Edits to a minibinder against an Spx/MgsR family protein

The target is an Spx/MgsR family RNA polymerase-binding regulatory protein from Aquisalimonas.

Target sequence: MVMLYGIRNCDTCRKALKWLESAGIEAGFHDFRRDGVPEARVQHWLQTLGAEQVISRRSPTWRKLGDADRARVDTAPVALVQEWPNLIRRPVLEDGGDVVVGFREAEYAERFGGGAA

Starting binder sequence: TEFAKLEAKMSAMSDAEQAELESEARITLSEAKFLHGQYKAILAKLRASPEAGSPKVKAQIDDTEFIVAYLLEIMMDMSLIISVYEEIKRKAAQ

This is the structural model for those sequences.
């Protein structure tokens, strides 16, 4: 089963959901703000992709953090993103054991066989 | 969860205070959505520019990307407030 993680009113999350629907791909959706930030999934994403790919350092949320909180990317990244979910790059796609961060139509099309075409 | 925390805070408000907050959130969401669309269009034009590789246009792209991200965070925050308000009213109707 394909799972998409993000924030429902985020434009890239909505684009990914619409693309999956148009491609006939059934996907579940997990909203970080409504359903919580799942520790085990975030640990997996960090172990698989590394913090640079999972955690945004260019977001307005990141800019609001003090130096002590920013240092937590290295020391306690799961707790950090549980406190500030907007730091997680969106969406996160899980397809079997594979993890993809962000929505790029060409990447989804390559993974799922060309989508609506 | 952020939803549950906000729900607790909003439930402690009077009905009038809740309605005012929801109304302000909807207005702000509408304004942020409009600006978000406008700045995404500006970003697309900057990226398509022949000078997109120049330091000046790269700086404009970076600044515009930040504005787009900021507007998106406002939209997500306002949407959360509206969703919590709707849940409070849904529970009150039961």
């Amino acid at each position: 089963m394909v799972m998409l993680y993000g924030i429902r009113n985020c434009d890239t999350c909505r684009k990914a959901l619409k693309w999956l629907e148009s491609a006939g791909i059934e996907a579940g959706f997990h909203d970080f703000r409504r359903d919580g930030v799942p520790e085990a999934r975030v640990q997996h994403w960090l172990q698989t992709l590394g913090a640079e790919q999972v955690i945004s350092r260019r977001s307005p949320t990141w800019r609001k953090l003090g130096d002590a909180d920013r240092a937590r990317v290295d020391t306690a990244p799961v707790a950090l993103v549980q406190e500030w979910p907007n730091l997680i790059r969106r969406p996160v796609l899980e397809d079997g054991g594979d993890v993809v961060v962000g929505f790029r139509e060409a990447e989804y099309a390559e993974r799922f066989g060309g989508g609506a075409a | 969860t952020e939803f549950a925390k906000l729900e607790a805070k909003m439930s402690a408000m009077s009905d009038a205070e809740q309605a005012e907050l929801e109304s302000e959130a909807r207005i702000t969401l509408s304004e942020a959505k409009f600006l978000h669309g406008q700045y995404k269009a500006i970003l697309a034009k900057l990226r398509a520019s022949p000078e997109a590789g120049s330091p000046k246009v790269k700086a404009q792209i970076d600044d515009t990307e930040f504005i787009v991200a900021y507007l998106l965070e406002i939209m997500m925050d306002m949407s959360l407030i509206i969703s919590v308000y709707e849940e409070i009213k849904r529970k009150a109707a039961q």

All structures and binding outcomes described here were predicted by computer, and none was measured in an assay.

1. Put simply, F66Y was predicted to leave the binder sticking to the target about as tightly as before. F66, in the binder's third helix, lay against target P60 and R63, and tyrosine did the same. The edit kept the aromatic ring and added only a hydroxyl, which gained no contact. The starting design remained the current lead.

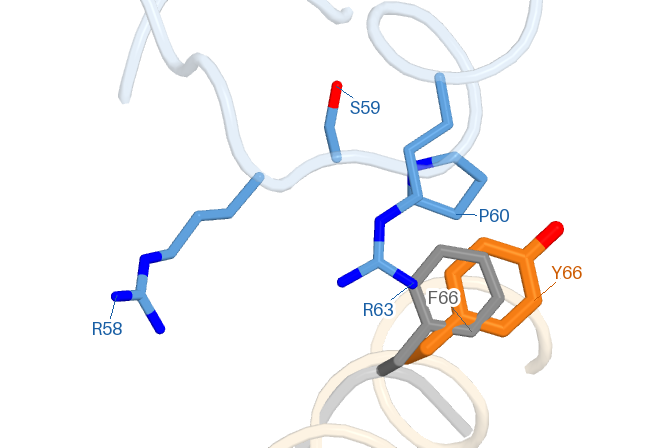
F66Y near target R58, S59, P60 and R63, with the old side chain in gray, the new one in orange and the target's residues in blue. In every panel, a dashed line is a polar contact in that particular model; the text goes by what most predictions agree on, which may be fewer bonds.

2. Consider Y70L, which left predicted binding about where it was. One helical turn beyond F66, binder Y70 also rested on target P60, and leucine preserved that contact. A proline ring offers a small nonpolar surface, which an aliphatic side chain could apparently cover as well as an aromatic one. The edit was not kept.

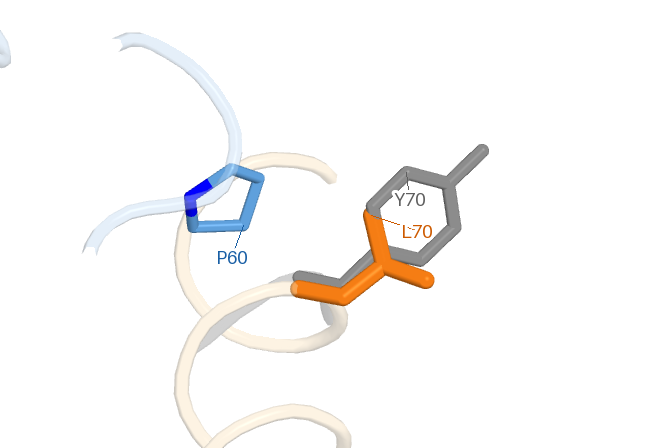
Y70L beside target P60.

3. In the M75K mutant, the binder's modelled hold on the target was essentially unchanged. M75, in the third helix, had no lasting contact with the target, whereas lysine formed a salt bridge with target D11. Meanwhile, binder K40 lost its own bridge to D11. One lysine seems to have taken over from another for no net gain, and the current lead stayed as it was.

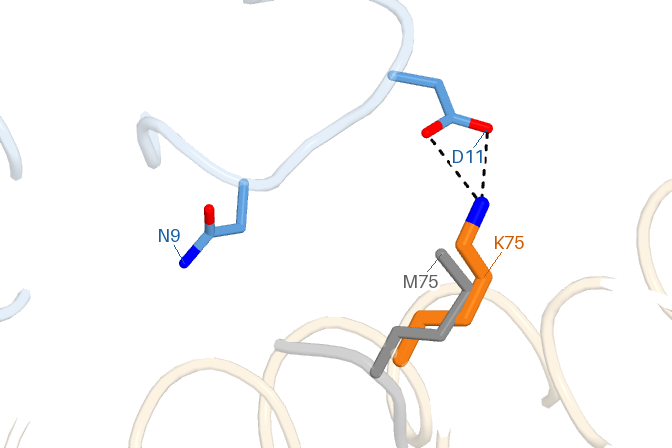
M75K with target N9 and D11.

4. The binder with D77N was a weaker predicted hit than the current lead. D77, in the third helix, had formed a salt bridge with target R33, and with asparagine there the binder could not be placed reliably on the target. Asparagine has nearly the shape of aspartate but no charge, which suggests that the attraction to arginine was what mattered. D77 was retained.

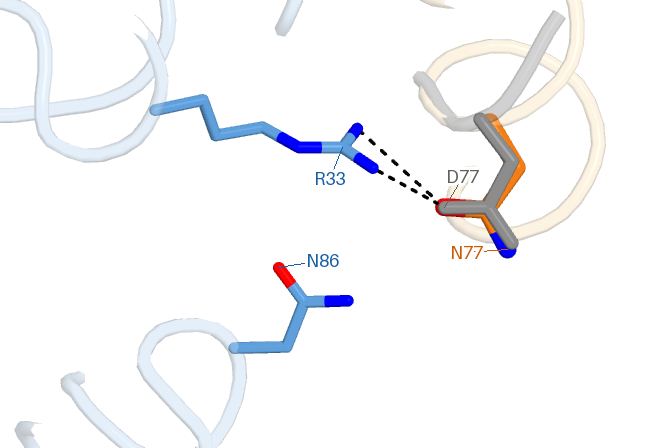
D77N with target R33 and N86.

5. The K40Y mutant was expected to associate with the target less readily than the current lead. K40, in the binder's second helix, had paired with target D11, despite lying near the like charge of target K15. Tyrosine found no steady partner. Binder H36 also lost touch with target D11, binder L72 left target C10, and binder E73 lost its hydrogen bond to the backbone of target T61. Unlike M75K, this edit supplied no substitute positive charge for D11, which may explain the cost. It was discarded.

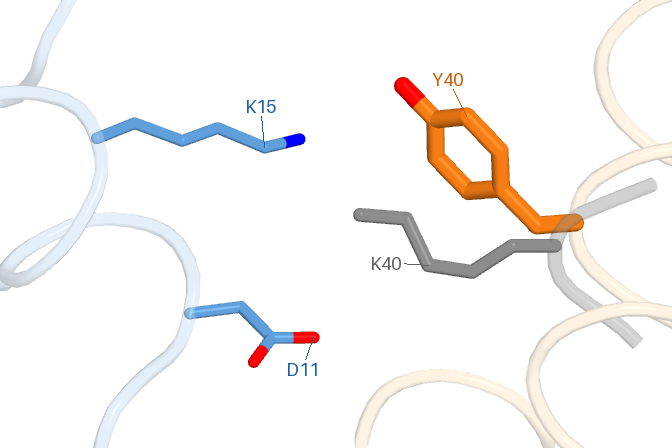
K40Y with target D11 and K15.

6. Regarding the target, the E73Q mutant was a worse predicted binder than the current lead. E73, in the middle of the third helix, had touched target P60 and N86 and made hydrogen bonds to the side chain and backbone of target T61. The mutant had no dependable bound arrangement. Glutamine has the same reach, but its neutral amide is a weaker hydrogen-bond acceptor than a carboxylate, and this site probably needed the stronger one. E73 stayed.

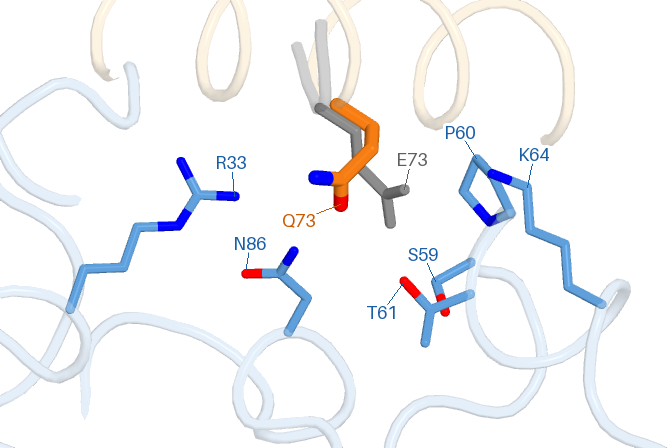
E73Q among target R33, S59, P60, T61, K64 and N86.

7. Put simply, F66Q made the binder stick less tightly in the predictions. Glutamine still reached target R63 but no longer covered target P60. Farther away, binder H36 and K40 lost their contacts with target D11, and binder L72 lost its contact with target C10. Since tyrosine had been tolerated here, the likely requirement was a broad ring against the proline, which a flexible polar side chain could not provide. The edit was dropped.

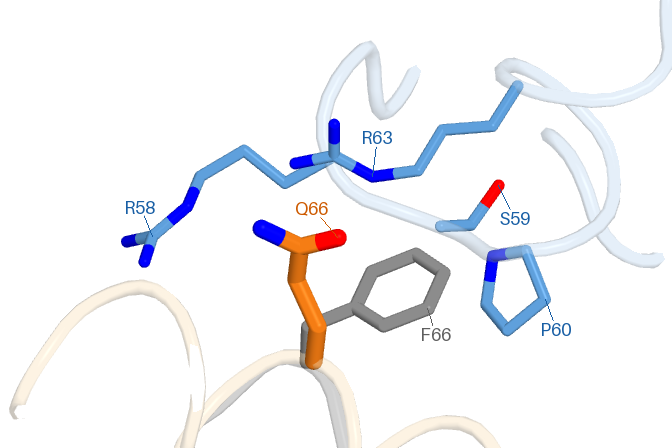
F66Q near target R58, S59, P60 and R63.

8. Consider E2D/M75Y/S79Y, which improved predicted binding. At the start of the binder's first helix, D2 kept the close contact and salt bridge that E2 had made with target R33, and added a hydrogen bond between their backbones. In the third helix, Y75 settled against target N9, where methionine had made no steady contact, and Y79 replaced serine against the same loop residue.

There were losses too: binder E73's hydrogen bond to the target T61 backbone, binder M76's backbone hydrogen bond to target R33, and binder L80's contact with R33. A shorter acid may have drawn the backbones together, and the rings may have covered N9 more fully, but this mutant could not assign credit to any single edit. It became the current lead, and all three edits were carried forward.

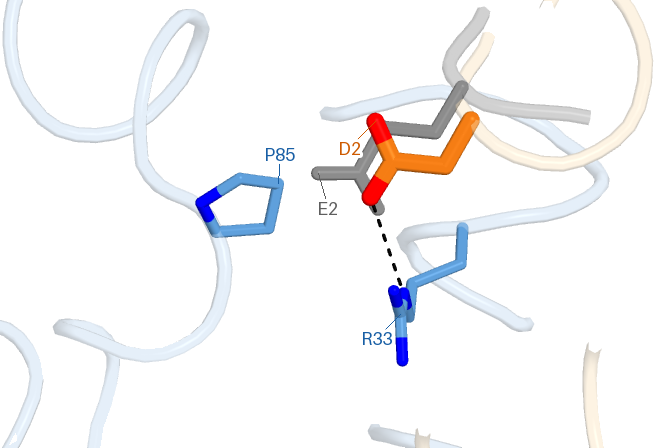
E2D with target R33 and P85.

9. In the D2Q mutant, the computed hold on the target was about the same as the current lead's. Glutamine kept the backbone hydrogen bond and close contact with target R33, exchanged the salt bridge for a hydrogen bond, and reached target P85. Binder M76 and L80 also recovered their contacts with R33. Charge thus seemed dispensable at position 2, unlike at position 77, although both faced the same arginine. The current lead kept D2.

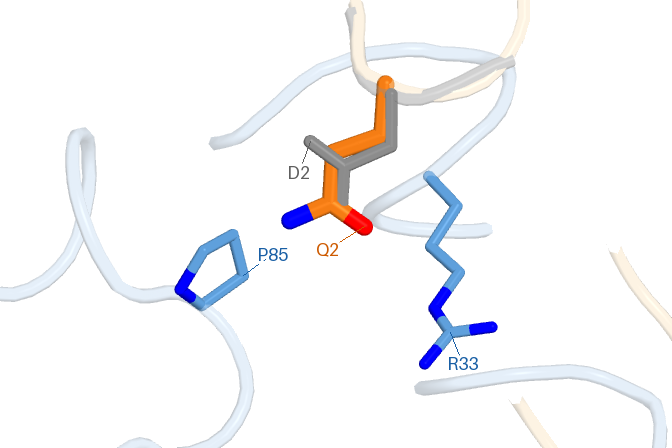
D2Q with target R33 and P85.

10. The binder with T1V/F3M/E73N was a far weaker predicted hit than the current lead. Binder T1 and F3 had both leaned on target R34, and F3 had shared a backbone hydrogen bond with target R33. Binder E73 had contacted target P60, T61 and N86. The mutant gave no trustworthy complex from which to read new contacts. Asparagine both shortens and neutralizes position 73, making it a plausible culprit after E73Q, but the other edits may have contributed. None was kept.

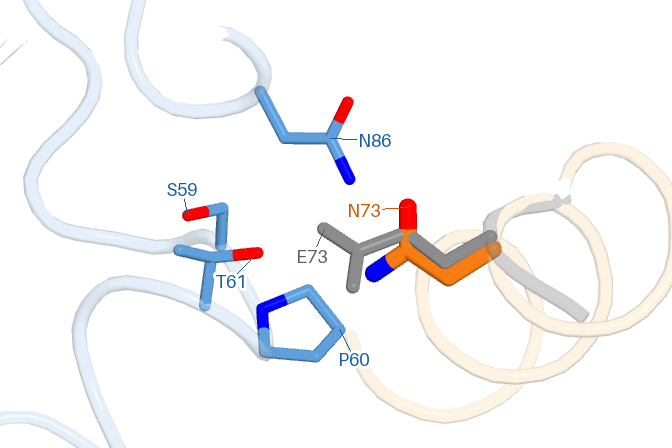
E73N with target S59, P60, T61 and N86, with the mutant laid onto the earlier design's pose.

11. The M76W mutant was predicted to associate with the target far less readily than the current lead. M76, in the third helix, had nestled against the target loop residues I7, C10 and R90. With tryptophan, no convincing binding mode emerged. Its large, rigid ring system probably could not fit the space that a flexible methionine had occupied. The edit was rejected.

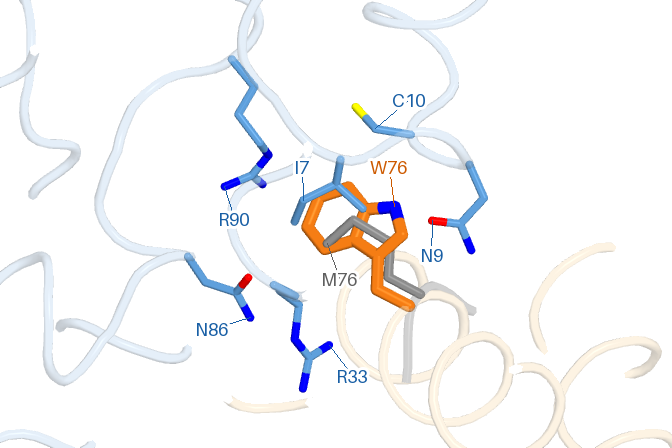
M76W among target I7, N9, C10, R33, N86 and R90.

12. Regarding the target, the Y79S mutant was about as good a predicted binder as the current lead. Restoring the original serine preserved contact with target N9 and added a hydrogen bond to it. A small polar group evidently served as well as a ring, so S79Y was probably not essential to the gain in mutant 8. The current lead kept Y79.

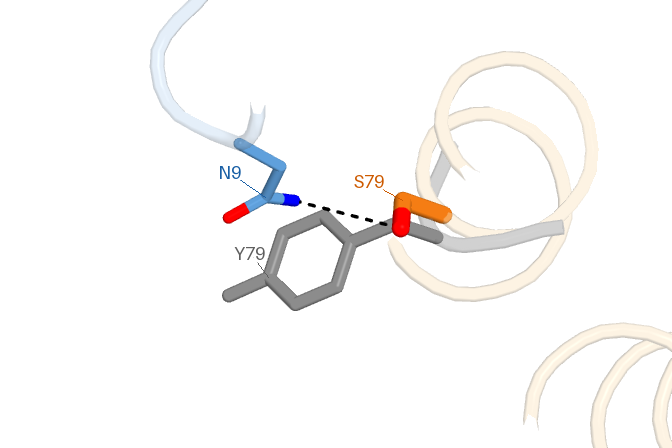
Y79S beside target N9.

13. Put simply, Y70V/E73Y/D77W was predicted to make the binder stick far less tightly. These positions line one face of the third helix, where Y70 had met target P60, E73 had hydrogen-bonded to target T61, and D77 had paired with target R33. The mutant could not be docked with any certainty. Bulky rings replaced two acids that had each proved sensitive on their own, a likely cause, although the separate effects, including valine's, were not resolved. The current lead stood.

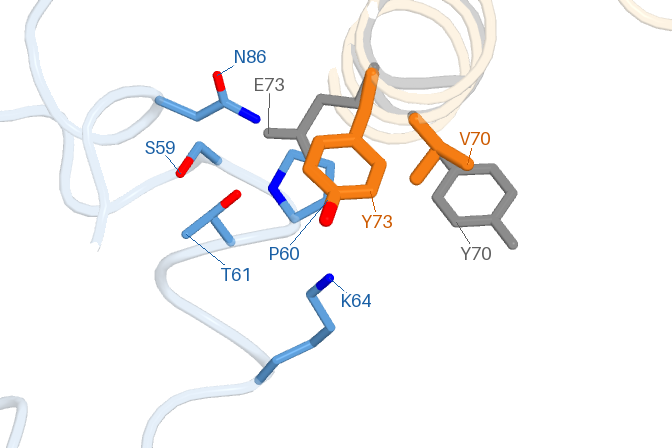
E73Y and Y70V with target S59, P60, T61, K64 and N86, with the mutant laid onto the earlier design's pose.

14. Consider F3L, which had little effect on predicted binding. Like phenylalanine, leucine in the first helix lay along target R34 and kept the backbone hydrogen bond with target R33. Binder S83 also gained a hydrogen bond to R34. A backbone bond needs no particular side chain, and leucine apparently sufficed to cover the arginine's hydrocarbon stem. The edit was not adopted.

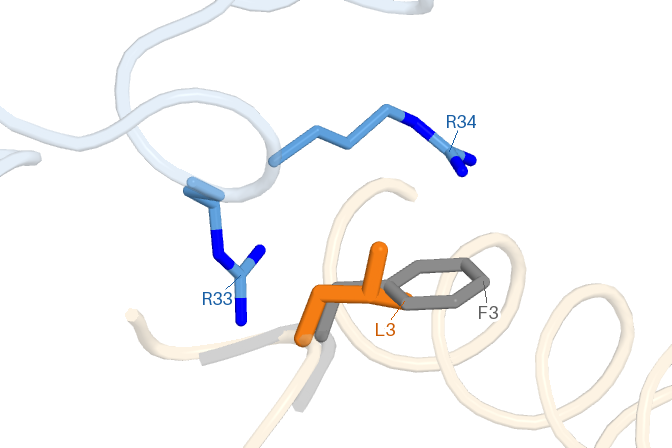
F3L with target R33 and R34.

15. In the M76L mutant, the binder's predicted hold on the target was stronger. Leucine kept methionine's contacts with target I7 and C10, gave up target R90 and picked up target N9, while binder Y75 lost its contact with N9. Taken with M76W, this suggested a snug site that suits a compact nonpolar side chain. Leucine also has less flexibility to lose on binding than methionine. This mutant became the current lead.

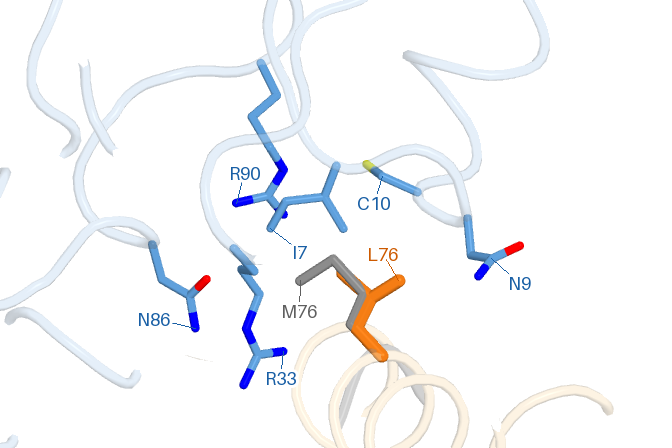
M76L among target I7, N9, C10, R33, N86 and R90.

16. The binder with L72R was a stronger predicted hit than the current lead. L72, in the third helix, had touched target C10. Arginine instead formed a salt bridge with target D11, and binder Y75 gained a hydrogen bond to the D11 backbone. These polar contacts apparently outweighed the lost C10 contact and the nearby positive charge of target R90. The edit was carried forward into a new current lead.

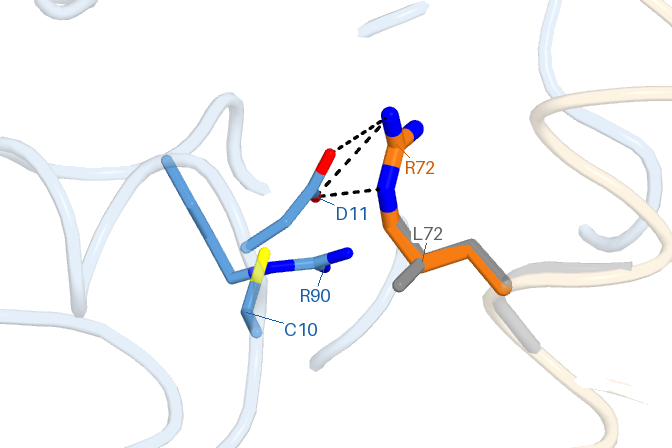
L72R with target C10, D11 and R90.

17. The Y75M mutant was expected to associate with the target far less readily than the current lead. Returning to methionine removed the tyrosine's hydrogen bond to the backbone of target D11, and no stable contact replaced it. Tyrosine's reach and hydroxyl therefore seemed important alongside binder R72 and L76, although the lost bond alone may not explain so large a drop. Y75 was retained.

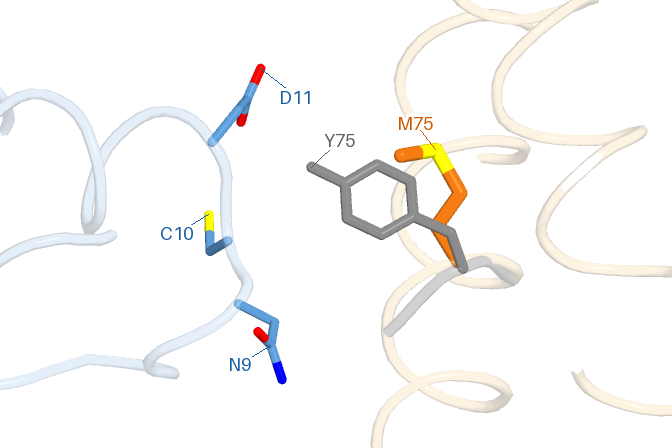
Y75M with target N9, C10 and D11.

The best design overall was mutant 16, which carried E2D/L72R/M75Y/M76L/S79Y. It was predicted to bind far better than the starting design, with a confidently modelled interface.

Final binder sequence: TDFAKLEAKMSAMSDAEQAELESEARITLSEAKFLHGQYKAILAKLRASPEAGSPKVKAQIDDTEFIVAYLREIYLDMYLIISVYEEIKRKAAQ

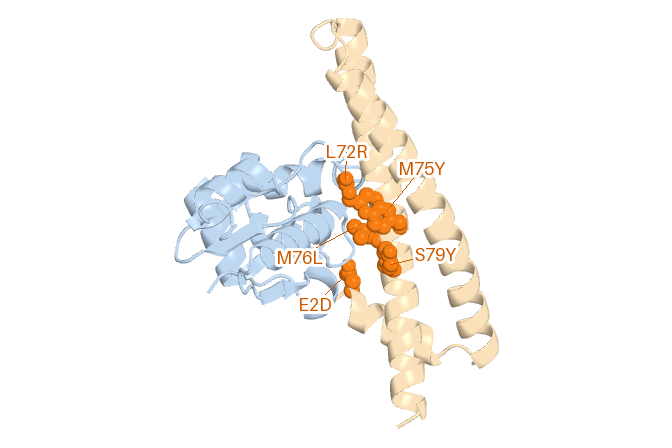
The whole final complex, with the target in pale blue, the binder in pale orange and the side chains that differ from the start as orange spheres.

For this target, the predictions favored a binder whose third helix carried most of the interface. They favored glutamate at binder position 73 for hydrogen bonding to target T61, aspartate at 77 opposite target R33, and an aromatic ring at 66 over target P60 and R63. A compact leucine at 76 best suited target I7, N9 and C10. Around target D11, they favored lysine at binder position 40, arginine at 72 and a tyrosine at 75 that could reach the target backbone.

The binder's N-terminal residues held target R33 partly through backbone bonds, and the predictions allowed aspartate or glutamine at 2 and phenylalanine or leucine at 3. They also allowed tyrosine or leucine at 70 and tyrosine or serine at 79. They argued against neutralizing binder E73 or D77, and against tyrosine at 40, glutamine at 66, tryptophan at 76 or, in the final design, a return to methionine at 75.